# Side-chain replacements in a minibinder against a PIN domain-containing protein

The target is a bacterial PIN domain-containing protein.

Target sequence: MKVLLDTHALLWLISDDDRLSENAKLIFLNHGNRLFFSVASLWEICIKKSLEKIALKNGWLRTIQAEMEANTIQWLPIETAHCAELAELPFHHRDPFDRMLVAQAIVEDMQLLSRDSRLSDYAIERVW

Starting binder sequence: MLSYEEILEEALDVFKSSLEKNGDPEEAFEALKKFVSENASGYDEEFFRSRARWLARQYLRKLA

Here is the predicted structure of the unmutated complex.
């Protein structure tokens, strides 16, 4: 399956954080899965860093990129088709980063790996 | 031939056994890498090396 990681899922995975669910670990360990991390999630991290809502060590982007490469996690760029799909989404909640991930998951036919149960309100397969 | 799950389980067991014998995590990681290269040849080797390494890090963290 193609699986899109949200921001927390990626960060907990690469930091060995216990908040990563057992099912998320099984998905990560499954050779049949292709894992993706969105540029939209990188943008979210950048916004939170600039607002001082998250503490990041020097070289944090290089660390994320190195861990993604080491763990065969591919970048998913934002494409115009993703933006078009986002415009058609029902408004179940307001987080623009979550809405972009949902749109990308729909367009790319991906499962969305996210702890946030509110994303199950969309027409996607959320796994956690 | 080992299944995907068996490769990861066995790689972790190799890591644990080496760590118990020598107490040296670096030697245990080398043993793990050797096992993976011998049992997961071809283009899948990078996947199994990364996942076995991740499992070994989880194990080390539980010992701390």

All structures and binding outcomes described here are computer predictions, not measurements.

Candidate 1. F47→S and L55→M alter the binder's third helix, where F47 rests against target N30 and H31, and L55 against target L29. Predicted affinity falls sharply, and the starting sequence remains the working design. No reliable binding arrangement emerges. Serine probably leaves the ring's space unfilled, though methionine may also fit poorly.

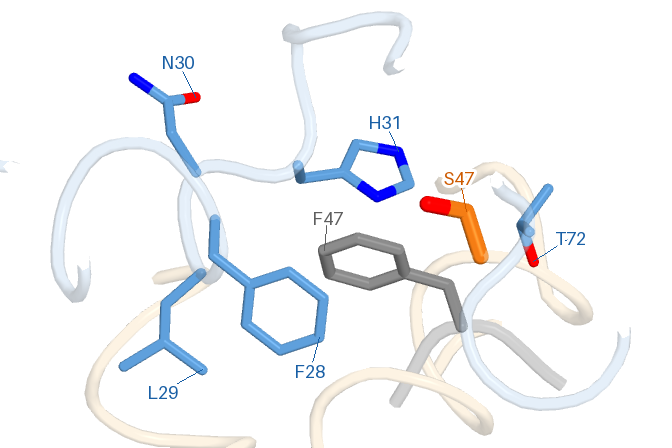
Binder F47→S near target F28, L29, N30, H31 and T72, with the old side chain gray, the new one orange and target residues blue. These views use one predicted model apiece and draw its polar contacts as dashes; the text counts only contacts that most of the models share.

Candidate 2. L8→Y replaces a first-helix leucine that only grazes target L29. The candidate outperforms the start in silico and becomes the working design. Y8 lies against L29 and hydrogen-bonds to its backbone, while several contacts elsewhere rearrange. Tyrosine's longer reach and polar tip likely bridge a gap that leucine cannot.

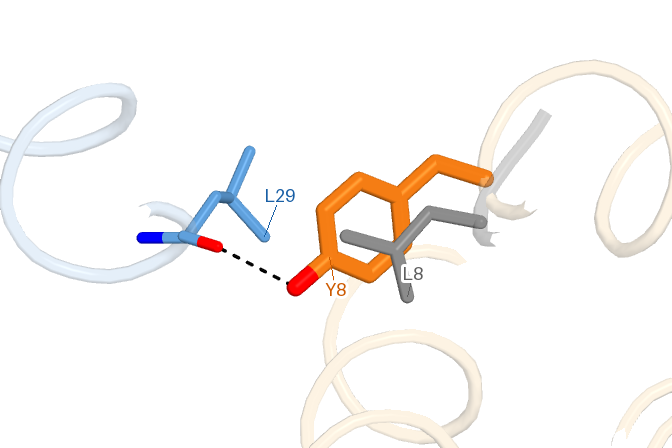
Binder L8→Y beside target L29.

Candidate 3. E10→Q changes a first-helix residue with no lasting target contact. W54→F changes a third-helix residue that touches target L13, L20, K25, F28 and L29 and hydrogen-bonds to D16 and the L13 backbone. Predicted affinity rises, and both replacements carry forward. F54 touches only K25 and F28, but binder D44 and S50 gain hydrogen bonds to target H31 and N71, respectively. The smaller ring may let the helix settle differently, although its effect cannot be separated from that of Q10.

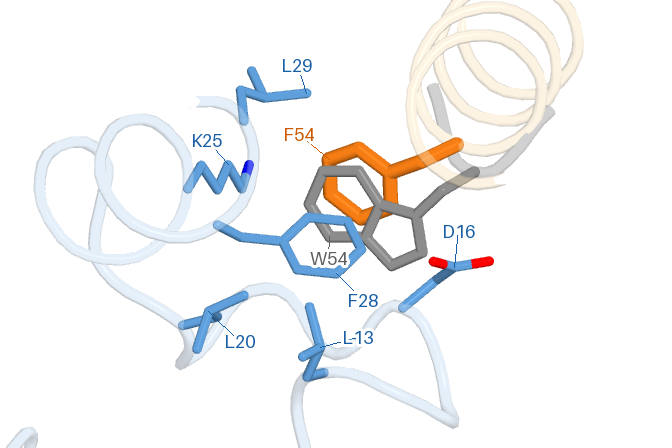
Binder W54→F among target L13, D16, L20, K25, F28 and L29.

Candidate 4. Y4→Q and Y8→N replace first-helix rings lying against target H31 and L29, respectively, while S41→P alters a loop residue without a steady partner. The combination is computed to be strongly unfavorable and is dropped. The binder cannot be placed with confidence. Asparagine may be too short to reach L29, or proline may distort the loop.

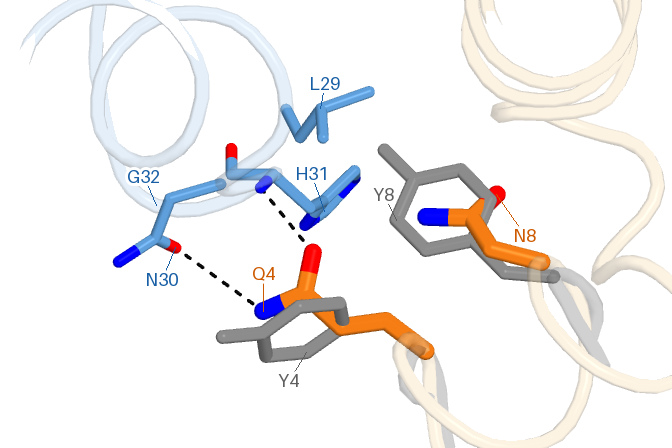
Binder Y4→Q and Y8→N near target L29, N30, H31 and G32.

Candidate 5. Y43→F changes a loop residue touching target R34 and T72. R51→G removes a third-helix side chain that lies across target F28 and L29 and hydrogen-bonds to T72 and the backbones of F28 and N71. The candidate is predicted to bind far worse than the working design. No dependable complex results, plausibly because glycine gives up arginine's hydrogen bonds and loosens the helix, though the lost tyrosine hydroxyl could matter too.

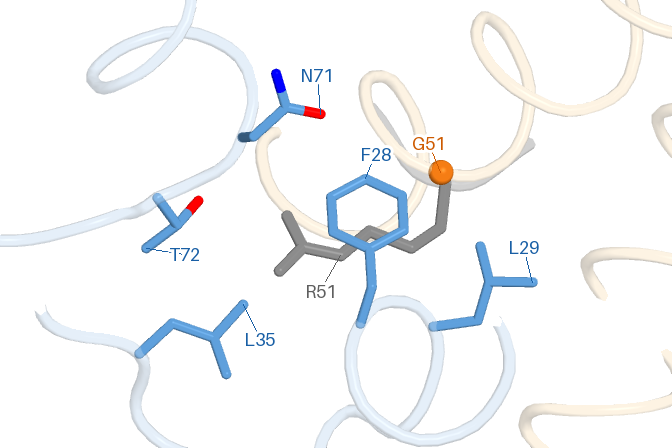
Binder R51→G near target F28, L29, L35, N71 and T72.

Candidate 6. Y8→E replaces the ring on target L29, and R61→Q replaces a third-helix arginine that hydrogen-bonds to the target's D16 backbone and forms a salt bridge with D18. The pair underperforms badly in silico and is discarded. Its placement is uncertain. Likely costs are an acid beside a hydrophobic leucine and the loss of positive charge facing an acidic loop.

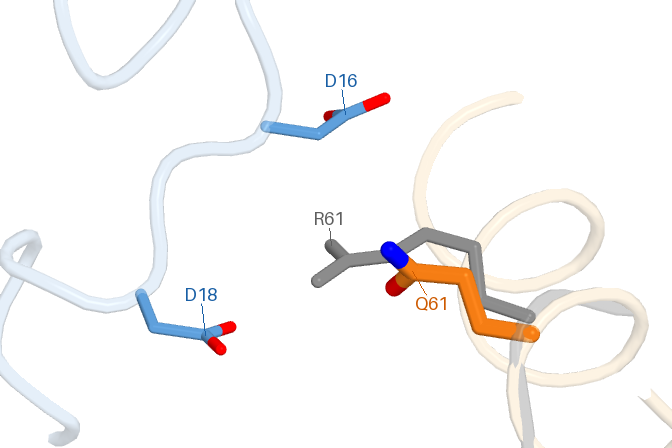
Binder R61→Q, overlaid on the earlier design's pose, near target D16 and D18.

Candidate 7. R61→K alone changes the arginine that engages target D16 and D18. Predicted affinity holds about level, so the working design keeps arginine. Lysine retains the hydrogen bond to the D16 backbone and forms salt bridges with both aspartates, suggesting that either long, positive side chain suits this loop.

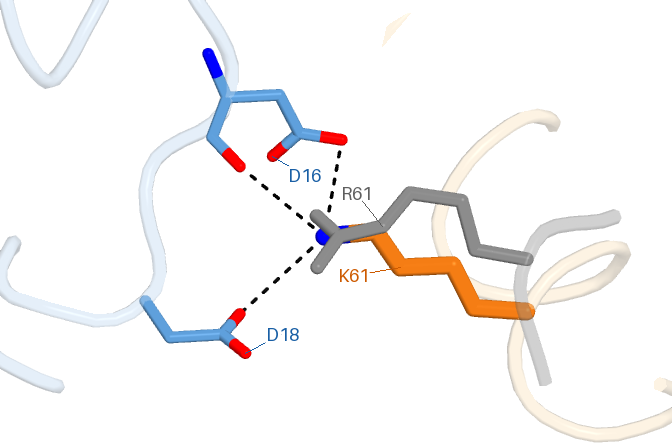
Binder R61→K beside target D16 and D18.

Candidate 8. R51→L replaces the arginine bonded to target F28, N71 and T72, and L55→T replaces the leucine against target L29. Predicted affinity drops steeply, and neither is kept. The binder finds no convincing position. Leucine favors helices but has no side-chain hydrogen bonds to offer, while the smaller, more polar threonine probably covers L29 poorly.

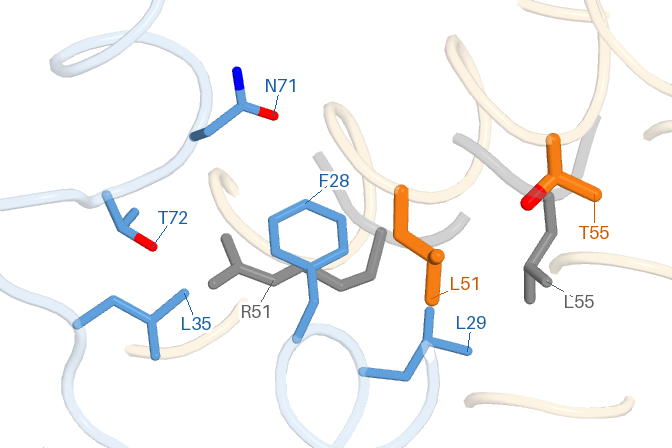
Binder R51→L and L55→T, overlaid on the earlier design's pose, near target F28, L29, N71 and T72.

Candidate 9. Y4→Q replaces the ring against target H31, A40→V alters a loop residue without steady contact, and R61→K changes the partner of target D16 and D18. This candidate is predicted to bind far better and becomes the working design. Q4 hydrogen-bonds to the H31 backbone, and K61 preserves the D16 backbone bond and D18 salt bridge. Binder D44, E46 and F54 gain close contacts with target H31, T72 and L13, respectively. Since lysine alone changes little, Q4, V40 or the combination likely explains the gain. Q4 also looks unlikely to be the sole problem in candidate 4.

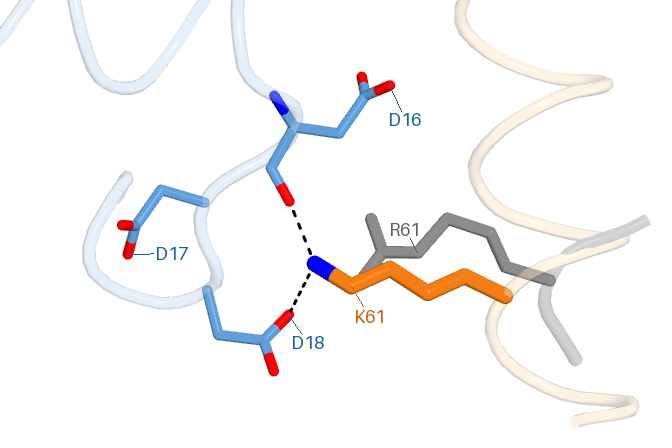
Binder R61→K near target D16, D17 and D18.

Candidate 10. A28→G removes a methyl group from the second helix, at a position with no lasting target contact. The result is computed to be roughly neutral, and alanine stays. Glycine makes no contact either, and the helix apparently tolerates its flexibility here.

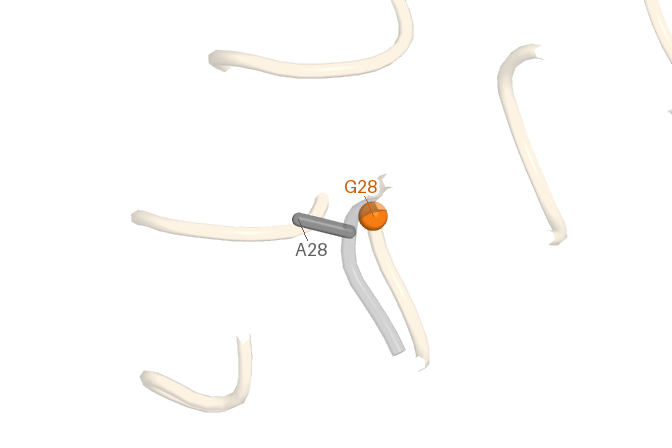
Binder A28→G, with no target residue close enough to draw.

Candidate 11. E30→A removes a second-helix charge that has no steady target partner. Predicted affinity hardly moves, leaving the working design as it is. Alanine also stays clear of the target, so this charge seems dispensable.

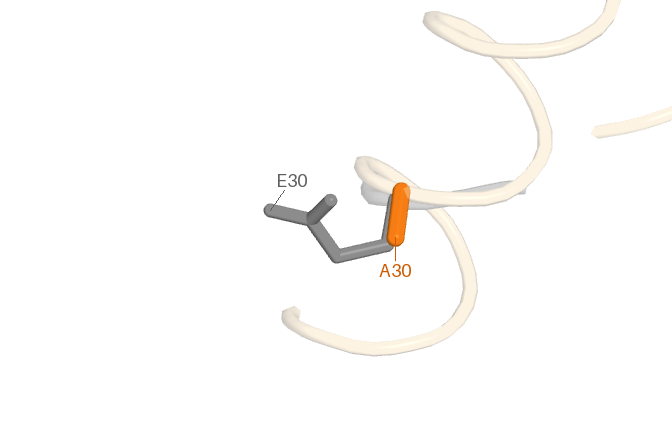
Binder E30→A, with no target residue in drawing range.

Candidate 12. R57→Y and K61→H replace third-helix residues that form salt bridges with target D16 and D18, respectively. The candidate underperforms by a wide margin in silico and is set aside. Y57 only brushes D16, while H61 touches it and hydrogen-bonds to it. Both salt bridges disappear, and largely uncharged rings seem poor substitutes beside this acidic loop.

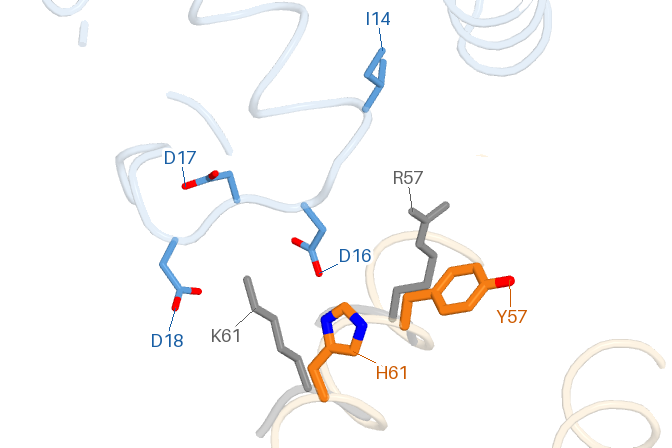
Binder R57→Y and K61→H near target I14, D16, D17 and D18.

Candidate 13. E26→D shortens a second-helix acid lying away from the target. Binding is predicted to be much the same, and glutamate is retained. Aspartate keeps the charge and gains no contact, which probably explains the indifference.

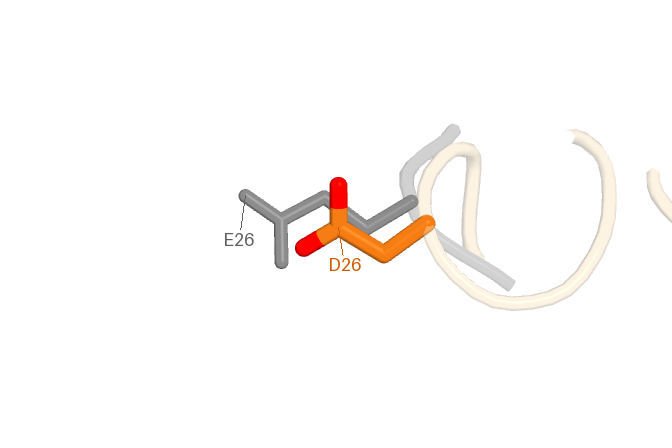
Binder E26→D, with no target residue near enough to show.

Candidate 14. L19→Y in the first helix and E45→Q in the third alter residues without steady contacts, while F48→Y modifies a third-helix ring against target H31. The candidate roughly matches the working design in silico and is not adopted. Y48 still rests on H31, and the other two remain unengaged. An added hydroxyl appears acceptable when the ring is preserved.

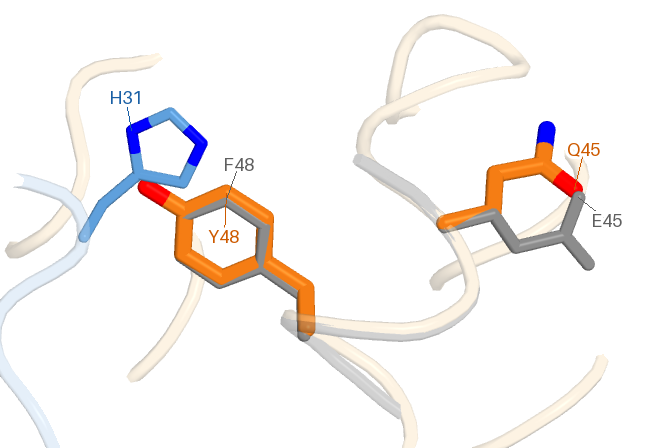
Binder F48→Y and E45→Q near target H31.

Candidate 15. E26→D and F48→Y are joined by A52→G in the third helix. Of the old residues, only F48 steadily touches the target, at H31. The set is computed to be highly unfavorable and is rejected. Y48 keeps its contact, but binder E46 and R51 lose theirs with target T72. Because the other two replacements are tolerated in earlier candidates, suspicion falls on glycine, which may destabilize the main binding helix.

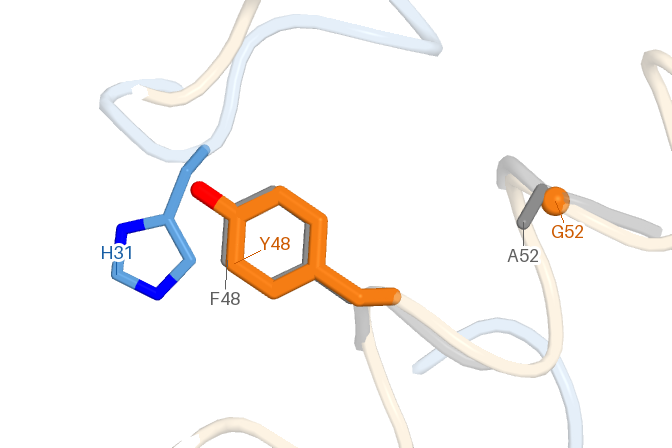
Binder F48→Y and A52→G near target H31.

Candidate 16. Y8→R replaces the ring on target L29, while D44→E and Q58→R alter third-helix residues that hydrogen-bond to target H31 and K25, respectively. Predicted affinity falls far below that of the working design. No trustworthy arrangement remains to inspect. Losing the ring, lengthening the acid and placing a positive charge near K25 could each contribute.

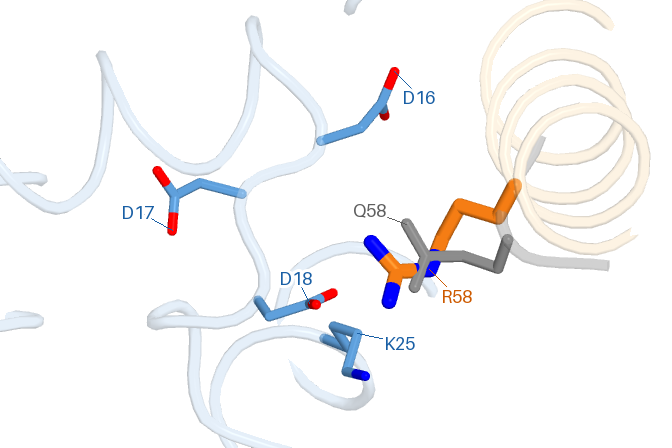
Binder Q58→R near target D16, D17, D18 and K25.

Candidate 17. F48→T alone replaces the ring against target H31. The candidate is predicted to bind much worse, so phenylalanine stays. The complex is no longer well defined. Short, branched threonine probably cannot cover H31 as phenylalanine and tyrosine do, and it may also weaken the helix.

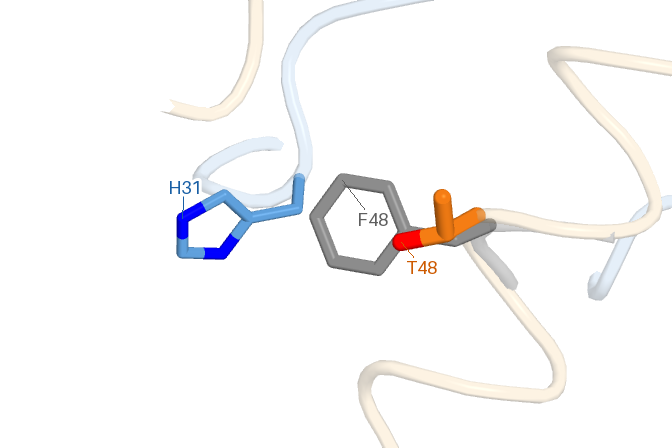
Binder F48→T beside target H31.

The best design overall is candidate 9, which carries Y4→Q, L8→Y, E10→Q, A40→V, W54→F and R61→K and is predicted to bind far better than the start.

Final binder sequence: MLSQEEIYEQALDVFKSSLEKNGDPEEAFEALKKFVSENVSGYDEEFFRSRARFLARQYLKKLA

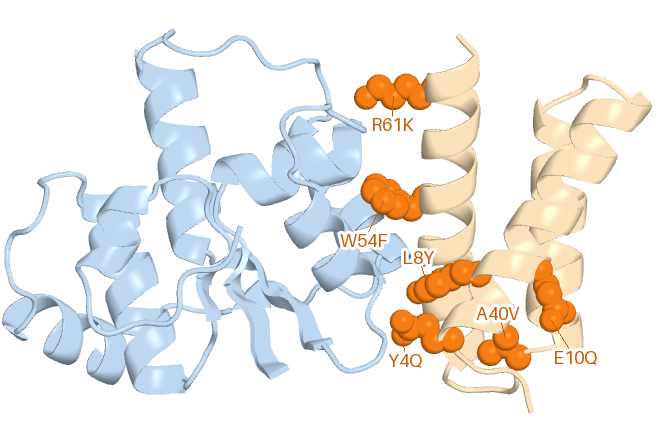
The whole final complex, with the target pale blue, the binder pale orange and side chains that differ from the start as orange spheres.

For this target, the predictions favor a binder whose third helix covers the stretch from target F28 to H31. The clearest preferences are an aromatic ring at binder position 48, against H31, and tyrosine at position 8, reaching L29 from the first helix. Binder F47, F54 and L55 add hydrophobic cover, while R51 and Q4 hydrogen-bond to the target backbone, although these five are only ever changed alongside other residues. Facing target D16 and D18, the predictions favor positive charges: arginine at binder position 57, and lysine or arginine at 61.

They disfavor threonine at position 48, along with combinations that remove the rings at 8 or 47, replace R51, neutralize the charges facing the acidic loop or put glycine in the third helix. The second-helix replacements tried at 26, 28 and 30 make little predicted difference.